Substitutions in a nanobody against methylmalonyl-CoA epimerase

The starting design was a nanobody of 114 residues, modelled against methylmalonyl-CoA epimerase from Bacillales.

Target sequence: MNPFLKKVDHVGIAVHSIEERLPYYQDLLGFELTEMDCLVQQEVKVAFLSSGEIDIELLEPIRDGGAVARFLSRKGEGIHHFALQVDDLESCLQAVNEKNASACLGPPVPGARGRTVAFLDPKLFGGVLVELCQRKNERCAE

Starting nanobody: QVQLVETGGGLVQPGGSLRLSCTASGFTDDIYYWTWYRQAPGKQRELVAVIIVALNVTNYTDSVRGRFTISRDNTKNMVYLQMNSLKPEDTAVYYCNVNRDGSWGQGTQVTVSS

Computed backbone of the complex, before any changes:
């Protein structure tokens, strides 16, 4: 058991249109829209949805040629990545590296919503992009 | 079989700049990430930079952070390494790779000397 892994933080889903897909998550499944943002540098519009314990991130490309646009062109709509919540990302990465030194695709970097993230080699997971995600200290935000 | 072709190396003075390019062909799988490595004489090949295709997330080894920029052409199977503020310790043969494949190109020589 990895003591640093907590739960699935979110599942990222590439979509052609947030407007077209959002009603199914909200009306059919009861998710609540908690945040929308336009990440210009990443060329993606995002919508975060929550059911309390489950977060979904819808990813819509802003422009042709962005990373999500290329994903859609090659794979169509579908699961783009999922993120695992960790308490201490550096300790988690150390434990992962001890088991497989090639597993991590670099040191932690800033992620969305003020989080710190690292990515694992998708080749190890059959092409699935796995993100390790450390949430910011919420006590400081109070 | 993956074929990798690196270009753009050369002789440059300290403080100068170079832009390396890499093309990949012959692959049968999706490209998940591109990497740049370098190998100085008598040393092991070391990671320089990575770009994760799905989100264009970039990472760098500490010695080049802030000076080198990895990027790719989203419409082509090409990756670039913009190298600024070059130092003599950046002298090496530079190699690209995709998905940490076992195939390597010939690399491109970068020499930084006064």
């Amino acid at each position: 058991m990895n003591p640093f892994l907590k739960k699935v933080d979110h599942v990222g889903i590439a979509v052609h249109s947030i407007e077209e897909r959002l009603p199914y998550y909200q009306d059919l499944l009861g998710f609540e829209l908690t945040e929308m943002d336009c990440l210009v540098q990443q060329e993606v519009k995002v919508a975060f949805l929550s059911s309390g314990e489950i977060d979904i991130e819808l990813l819509e490309p802003i422009r042709d040629g962005g990373a999500v646009a290329r994903f859609l062109s090659r794979k169509g709509e579908g699961i783009h990545h999922f993120a695992l919540q960790v308490d201490d990302l550096e300790s988690c990465l150390q434990a992962v590296n001890e088991k497989n030194a090639s597993a991590c695709l670099g040191p932690p970097v800033p992620g969305a919503r003020g989080r710190t993230v690292a990515f694992l080699d998708p080749k190890l997971f059959g092409g699935v992009l796995v993100e390790l995600c450390q949430r910011k200290n919420e006590r400081c935000a109070e | 079989q993956v074929q990798l072709v690196e270009t753009g190396g050369g002789l440059v003075q300290p403080g100068g700049s170079l832009r390396l390019s890499c093309t990949a062909s012959g692959f049968t799988d999706d490209i998940y990430y591109w990497t740049w490595y370098r190998q100085a004489p008598g040393k092991q090949r070391e990671l320089v930079a990575v770009i994760i295709v799905a989100l264009n997330v970039t990472n760098y080894t500490d010695s080049v952070r802030g000076r080198f920029t990895i990027s790719r052409d989203n419409t082509k199977n090409m990756v670039y390494l913009q190298m600024n503020s070059l130092k003599p310790e950046d002298t090496a043969v530079y190699y690209c790779n995709v998905n940490r494949d076992g195939s390597w190109g010939q690399g491109t020589q970068v020499t930084v000397s006064s």

All structures and outcomes here came from prediction, and no affinity was measured. Residues are numbered sequentially along each chain, so nanobody positions do not follow an antibody numbering scheme.

The nanobody sat on the target with all three CDRs engaged. In CDR1, D30 formed a salt bridge with target K75, and Y32 lay against target P122, K123 and G127. Its neighbor Y33 rested on target L105, D121 and P122, with a hydrogen bond to D121. CDR2 covered a largely nonpolar patch: I52 met target L105 and F119, L55 met target H80 and F119, and V57 also leaned on F119. The backbone of A54 hydrogen-bonded to target H80, while N59 lay along target G106 and P107, bonding to the backbone of the latter.

From CDR3, R100 made a salt bridge with target D121 and hydrogen bonds to the backbone of target S102 and C104. Framework residue N74 added hydrogen bonds with target G65 and R70. Each variant was built on the best design up to that point, called the template, and compared with it.

1. I52W/A54Y, both in CDR2, came out behind the starting design in the prediction. In the template, I52 lay against target L105 and F119, and A54 held its backbone close enough to target H80 for a hydrogen bond. With two large aromatic side chains in their place, the nanobody could not be positioned reliably. The added bulk may have exceeded the room under this loop, although the pair could not reveal which substitution was responsible. The starting design remained the template.

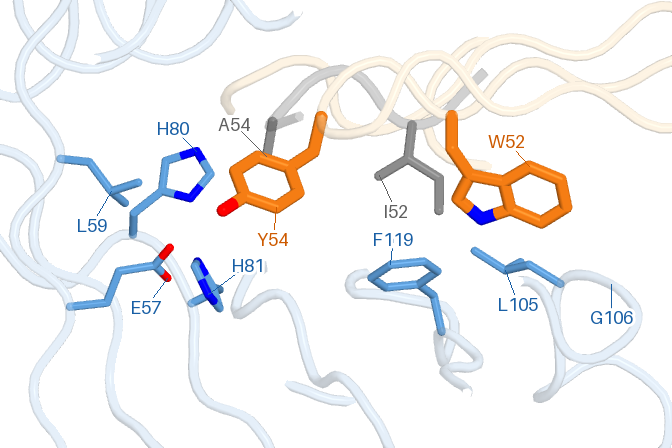
I52W/A54Y near target H80, L105 and F119, with old side chains in gray, new ones in orange and target residues in blue. Here and below, any dashes link polar atoms that lie close in one sampled model; the discussion ignores those that don't recur across predictions.

2. The CDR1 substitution Y32W also came out behind. Tyrosine had covered target P122, K123 and G127, a surface offering a proline ring, the aliphatic stem of a lysine and exposed backbone. Tryptophan can pack well on such groups, but this variant yielded no dependable model of the complex. Its larger double ring may have been an awkward fit, and it was not kept.

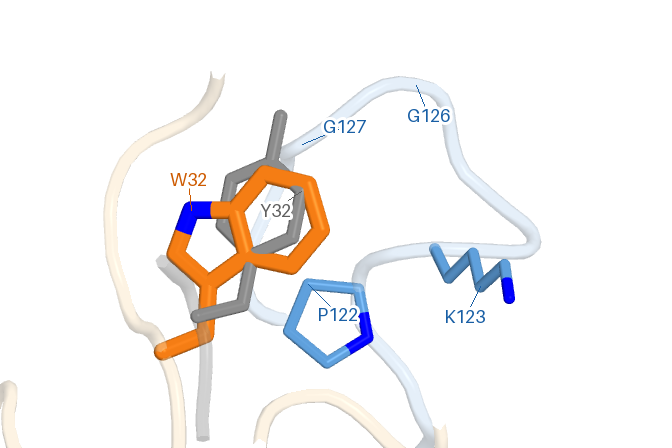
Y32W beside target P122, K123 and G127.

3. With Y32I, the design fell behind the template in the prediction. Isoleucine offered a smaller, wholly nonpolar side chain to the same stretch around target P122, yet its placement on the target was uncertain. Isoleucine branches at the beta carbon, putting bulk close to the backbone, and that shape may have suited the site poorly. Tyrosine stayed.

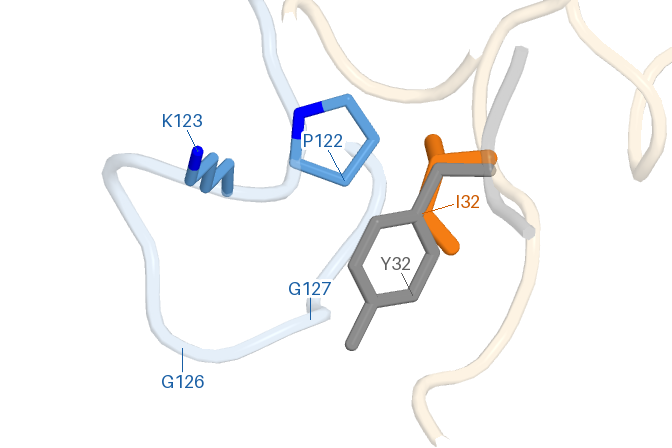
Y32I near target P122, K123 and G127, with the variant laid onto the template's pose.

4. Y32L came out about level with the template. Leucine preserved the tyrosine's packing against target P122, K123 and G127, which suggested that neither the aromatic ring nor its hydroxyl was essential. Leucine and isoleucine have the same atoms, so their different results pointed to shape: like tyrosine, leucine branches only at the gamma carbon. Since it brought no clear gain, the template was unchanged.

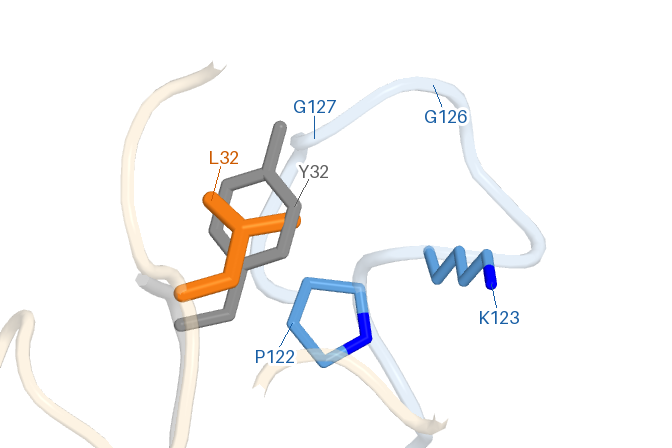
Y32L against target P122, K123 and G127.

5. A54I, in CDR2, came out behind in the prediction. Alanine had contributed through its backbone hydrogen bond to target H80, and with isoleucine no convincing binding arrangement emerged. A bond of that kind requires the main chain to approach closely, so a bulky branched side chain could have crowded the site or altered the loop. This agreed with the result for the earlier pair containing A54Y, and alanine was retained.

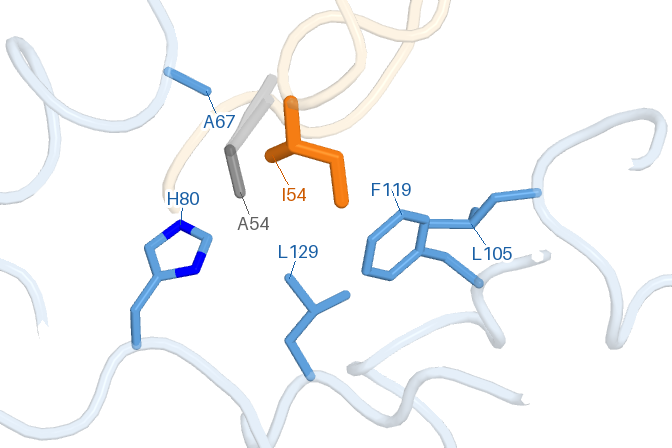
A54I among target A67, H80, F119 and L129.

6. The conservative CDR2 substitution V57I came out ahead in the prediction. Valine had packed on target F119, whereas isoleucine, longer by one carbon, packed on target Q42. It kept the nonpolar, beta-branched character of the position while offering a little more reach. That reach may have helped, though an exchange of one partner for another did not by itself explain the gain. This variant became the template.

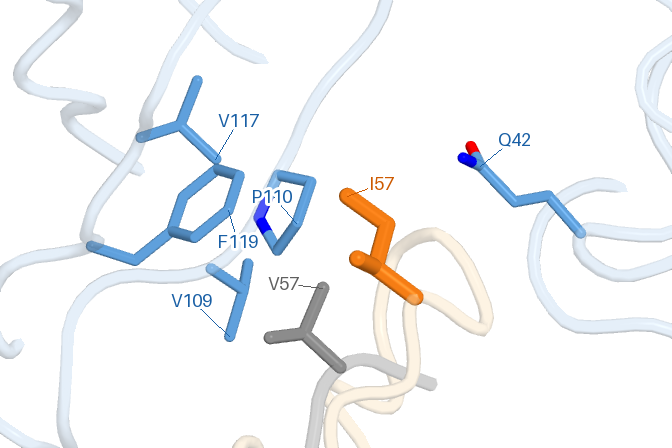
V57I with target Q42, V109 and F119.

7. I57K put the design behind the new template. The isoleucine that had rested on target Q42 gave way to a long, flexible, positively charged side chain, and the model no longer settled on a trustworthy pose. Given that valine and isoleucine had both been accommodated, the position seemed to prefer a compact nonpolar group, perhaps because a charge is costly to shield from water near target V109 and F119. I57 was kept.

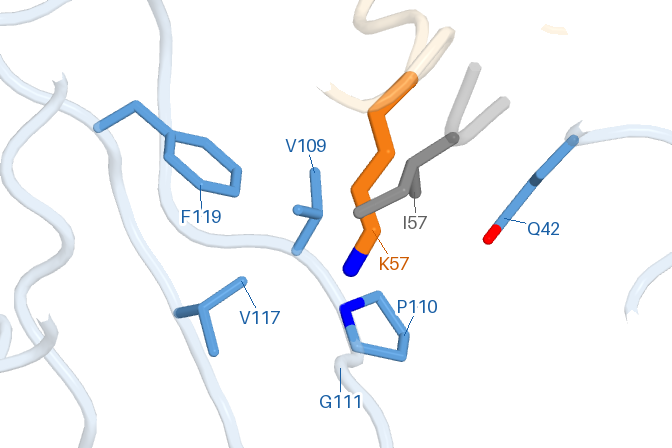
I57K near target Q42, V109 and F119.

8. Y32D came out far behind in the prediction. In this template the CDR1 tyrosine packed on target P122, and the aspartate variant could not be placed with confidence. A short carboxylate offers little nonpolar surface to a proline, and the nearby target D121 might also have repelled it. Together with the earlier substitutions here, this suggested a need for nonpolar surface of a suitable shape. The substitution was discarded.

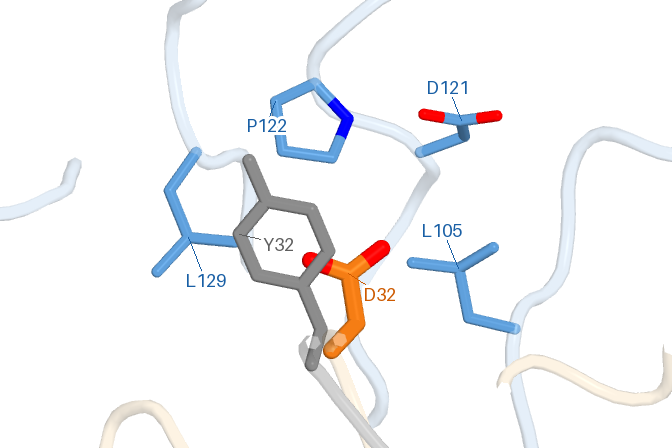
Y32D near target L105, D121 and P122, with the variant laid onto the template's pose.

9. N56R, in CDR2, likewise came out far behind. The asparagine had only grazed target Q41, E43 and A67. Although arginine could in principle have paired with E43, the variant gave no reliable pose. The sparse original contacts did not account for so large a loss. One possibility was that asparagine, which readily adopts unusual backbone angles, helped shape the loop. N56 stayed in the template.

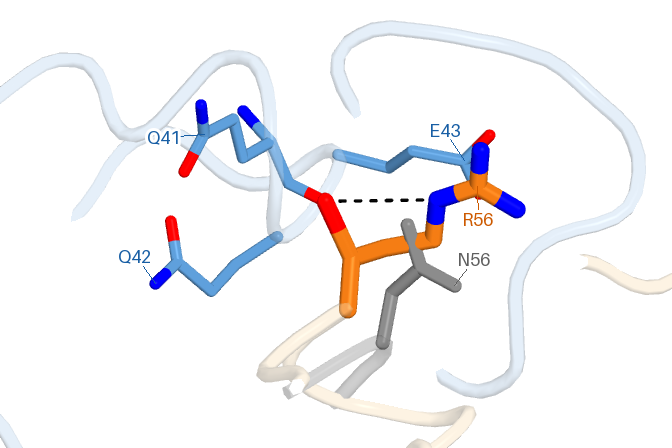
N56R beside target Q41, Q42 and E43.

10. The prediction placed N59H ahead of the template. By this stage the CDR2 asparagine made only a glancing contact with target V109, whereas histidine packed against both V109 and P110. Its flat ring plausibly gave these nonpolar residues a broader surface to rest on. Two hydrogen bonds also appeared elsewhere, one from the backbone of nanobody L55 to target Q42 and one between the backbones of nanobody R100 and target L105. H59 was carried forward alongside I57.

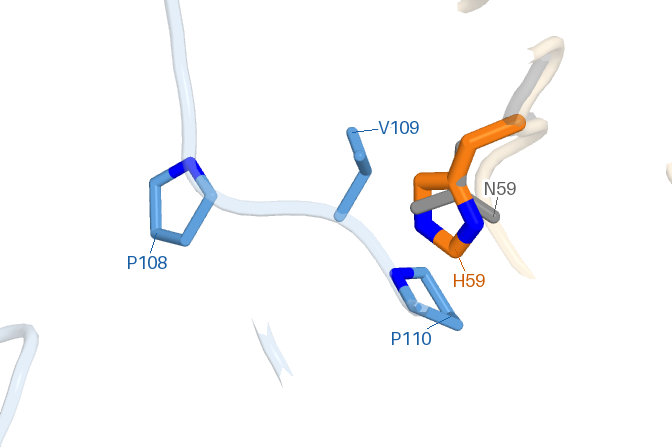
N59H next to target P108, V109 and P110.

11. In CDR3, N99D/R100I came out far behind in the prediction. N99 had packed on target L105, while R100 had packed on target C104 and L105 and shared a main-chain hydrogen bond with L105. No credible arrangement was found for the variant. It removed a positive charge, put a negative one where a neutral residue had met a leucine, and introduced beta branching beside a backbone contact. Any of these might have mattered, and neither substitution was adopted.

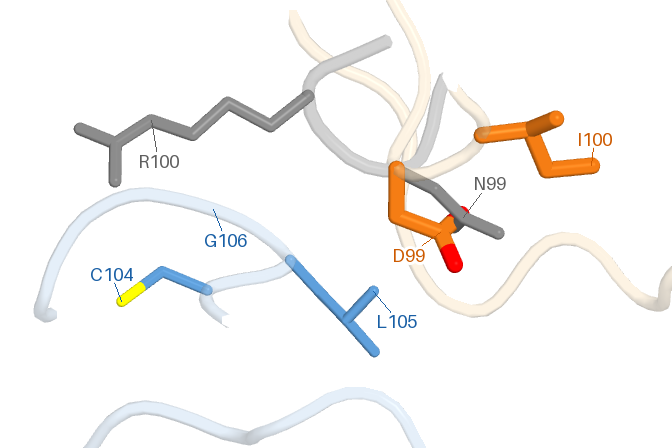
N99D/R100I near target C104, L105 and G106, with the variant laid onto the template's pose.

12. L55V, in CDR2, came out roughly even with the template. Leucine had packed on target L59, H80 and F119 and made a backbone hydrogen bond to target Q42. Valine kept only the F119 contact, and the nanobody shifted on the surface. In CDR1, D29 lost its packing and salt bridge with target K123, and Y32 left target L105. In exchange, D30 gained a salt bridge with target K75, and Y32 picked up target K123 and G127. Gains and losses apparently balanced, and the template kept L55.

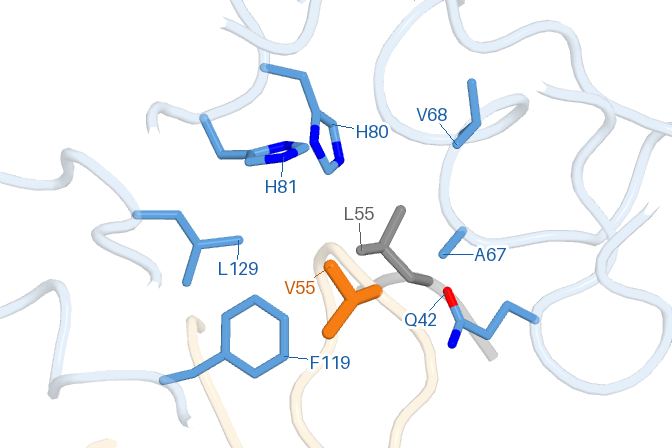
L55V among target Q42, H80, F119 and L129.

13. D29G/V50R, spanning CDR1 and CDR2, came out ahead in the prediction. D29 had packed against target K123 and formed a salt bridge with it, while glycine made no lasting contact. V50 had packed on target P107, whereas arginine lay against target L105 and hydrogen-bonded to its backbone. That use suits arginine, whose aliphatic stem can pack while its tip donates hydrogen bonds.

The pose shifted as well. Nanobody D30 paired with target K75, and Y32 exchanged target L105 for G127. Nanobody Y33 left target G106 and P107 and gained a hydrogen bond to target D121. The benefit could not be assigned to either substitution alone, and both entered the template.

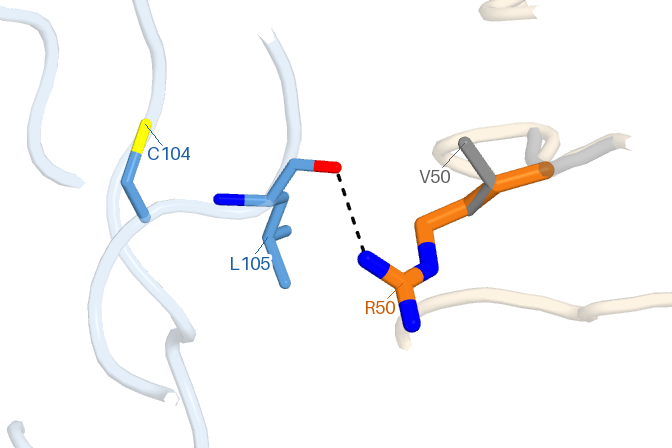
V50R beside target C104 and L105, with the previous nanobody laid onto the new pose.

14. L55V, repeated on the template carrying G29 and R50, came out ahead. Leucine here packed on target H80 and F119, and valine again retained only F119. Nanobody I57 gained packing on target V109, while N56 lost its packing on target A67. In this background leucine had no L59 contact or Q42 hydrogen bond with the target to surrender, so shortening it may have cost less and let CDR2 settle toward V109. The value of the substitution thus seemed to depend on its surroundings. V55 was carried forward.

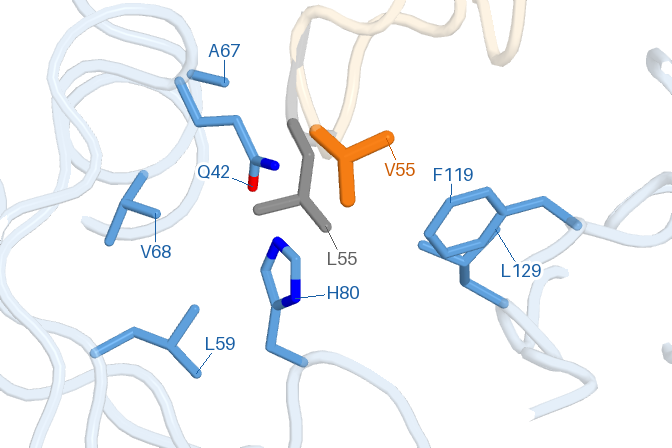
L55V near target A67, H80 and F119.

15. R50T/A54N, both in CDR2, came out behind in the prediction. Threonine only brushed target L105, giving up the arginine's packing and its hydrogen bond to the L105 backbone. Asparagine at position 54 preserved the backbone hydrogen bond to target H80 and added packing on that residue. The lost reach at position 50 was therefore the more likely cause, although neither substitution was tested alone. R50 and A54 both stayed.

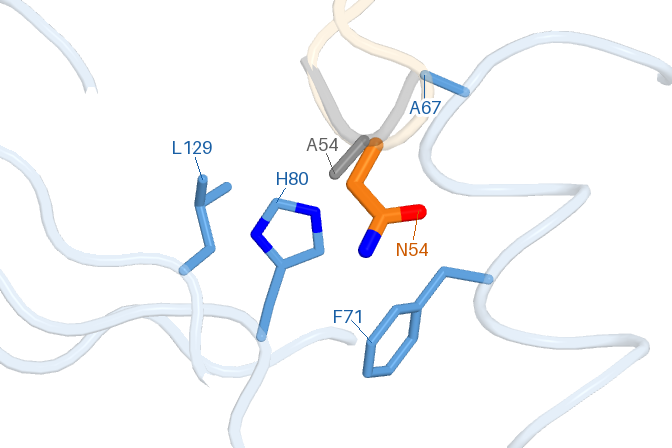
A54N near target A67, F71, H80 and L129.

16. Y32R/I52Y, in CDR1 and CDR2, fell far behind the template. Y32 had covered target P122, K123 and G127, and I52 had packed on target L105 and F119. With both replaced, the model could not locate the nanobody with any certainty. Arginine brought a positive charge near target K123, and tyrosine brought a larger ring to the site between L105 and F119. Either could have been disruptive, and the template was left as it was.

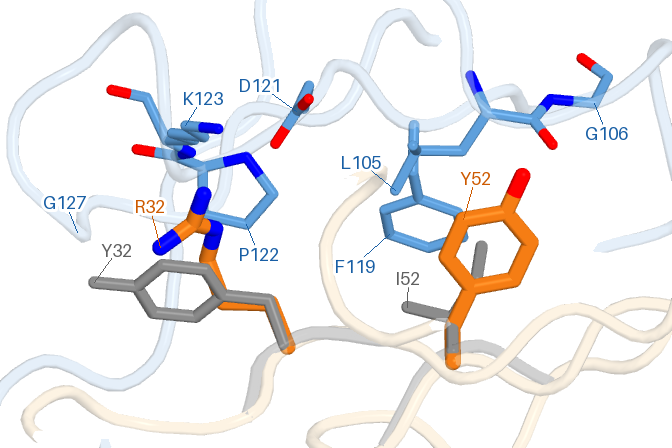
Y32R/I52Y near target L105, F119, P122 and K123, with the variant laid onto the template's pose.

The best design overall was variant 14, carrying D29G/V50R/L55V/V57I/N59H. It came out far ahead of the starting design in the prediction, and its interface was modelled with confidence.

Final nanobody: QVQLVETGGGLVQPGGSLRLSCTASGFTGDIYYWTWYRQAPGKQRELVARIIVAVNITHYTDSVRGRFTISRDNTKNMVYLQMNSLKPEDTAVYYCNVNRDGSWGQGTQVTVSS

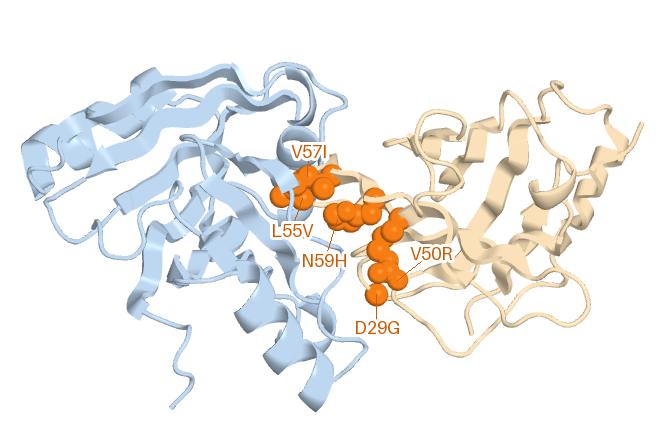
The whole final complex, with the target in pale blue, the nanobody in pale orange and side chains that differ from the start as orange spheres.

Against this target, the predictions favored modest nonpolar side chains over the patch formed by target L105, V109 and F119. In the final model, nanobody I52, V55 and I57 all met F119, with I52 also reaching L105 and I57 reaching V109. Histidine was preferred to asparagine at position 59, where it ended up against target G106 and P107. Position 32 accepted tyrosine or leucine on target P122, K123 and G127, and nanobody Y33 combined packing on target L105 with a hydrogen bond to target D121.

Polar contacts surrounded that packing. The favored design used the long side chain of R50 to reach the backbone of target L105, and a small residue at position 54 whose backbone bonded to target H80. Nanobody D30 formed salt bridges with target R74 and K75. Further hydrogen bonds joined nanobody N56 to target Q41, N74 to target G65 and R70, the N99 backbone to target K123, and R100 to target S102.

The predictions disfavored tryptophan, isoleucine or aspartate at nanobody position 32, isoleucine at 54, arginine at 56 and lysine at 57. Large aromatics at 52, arginine at 32, threonine at 50, tyrosine or asparagine at 54 and the N99D/R100I change fell behind only as parts of pairs, so the case against each was weaker. Overall, the predictions favored a close fit of shape over added bulk, with charged groups placed where they could reach a polar partner.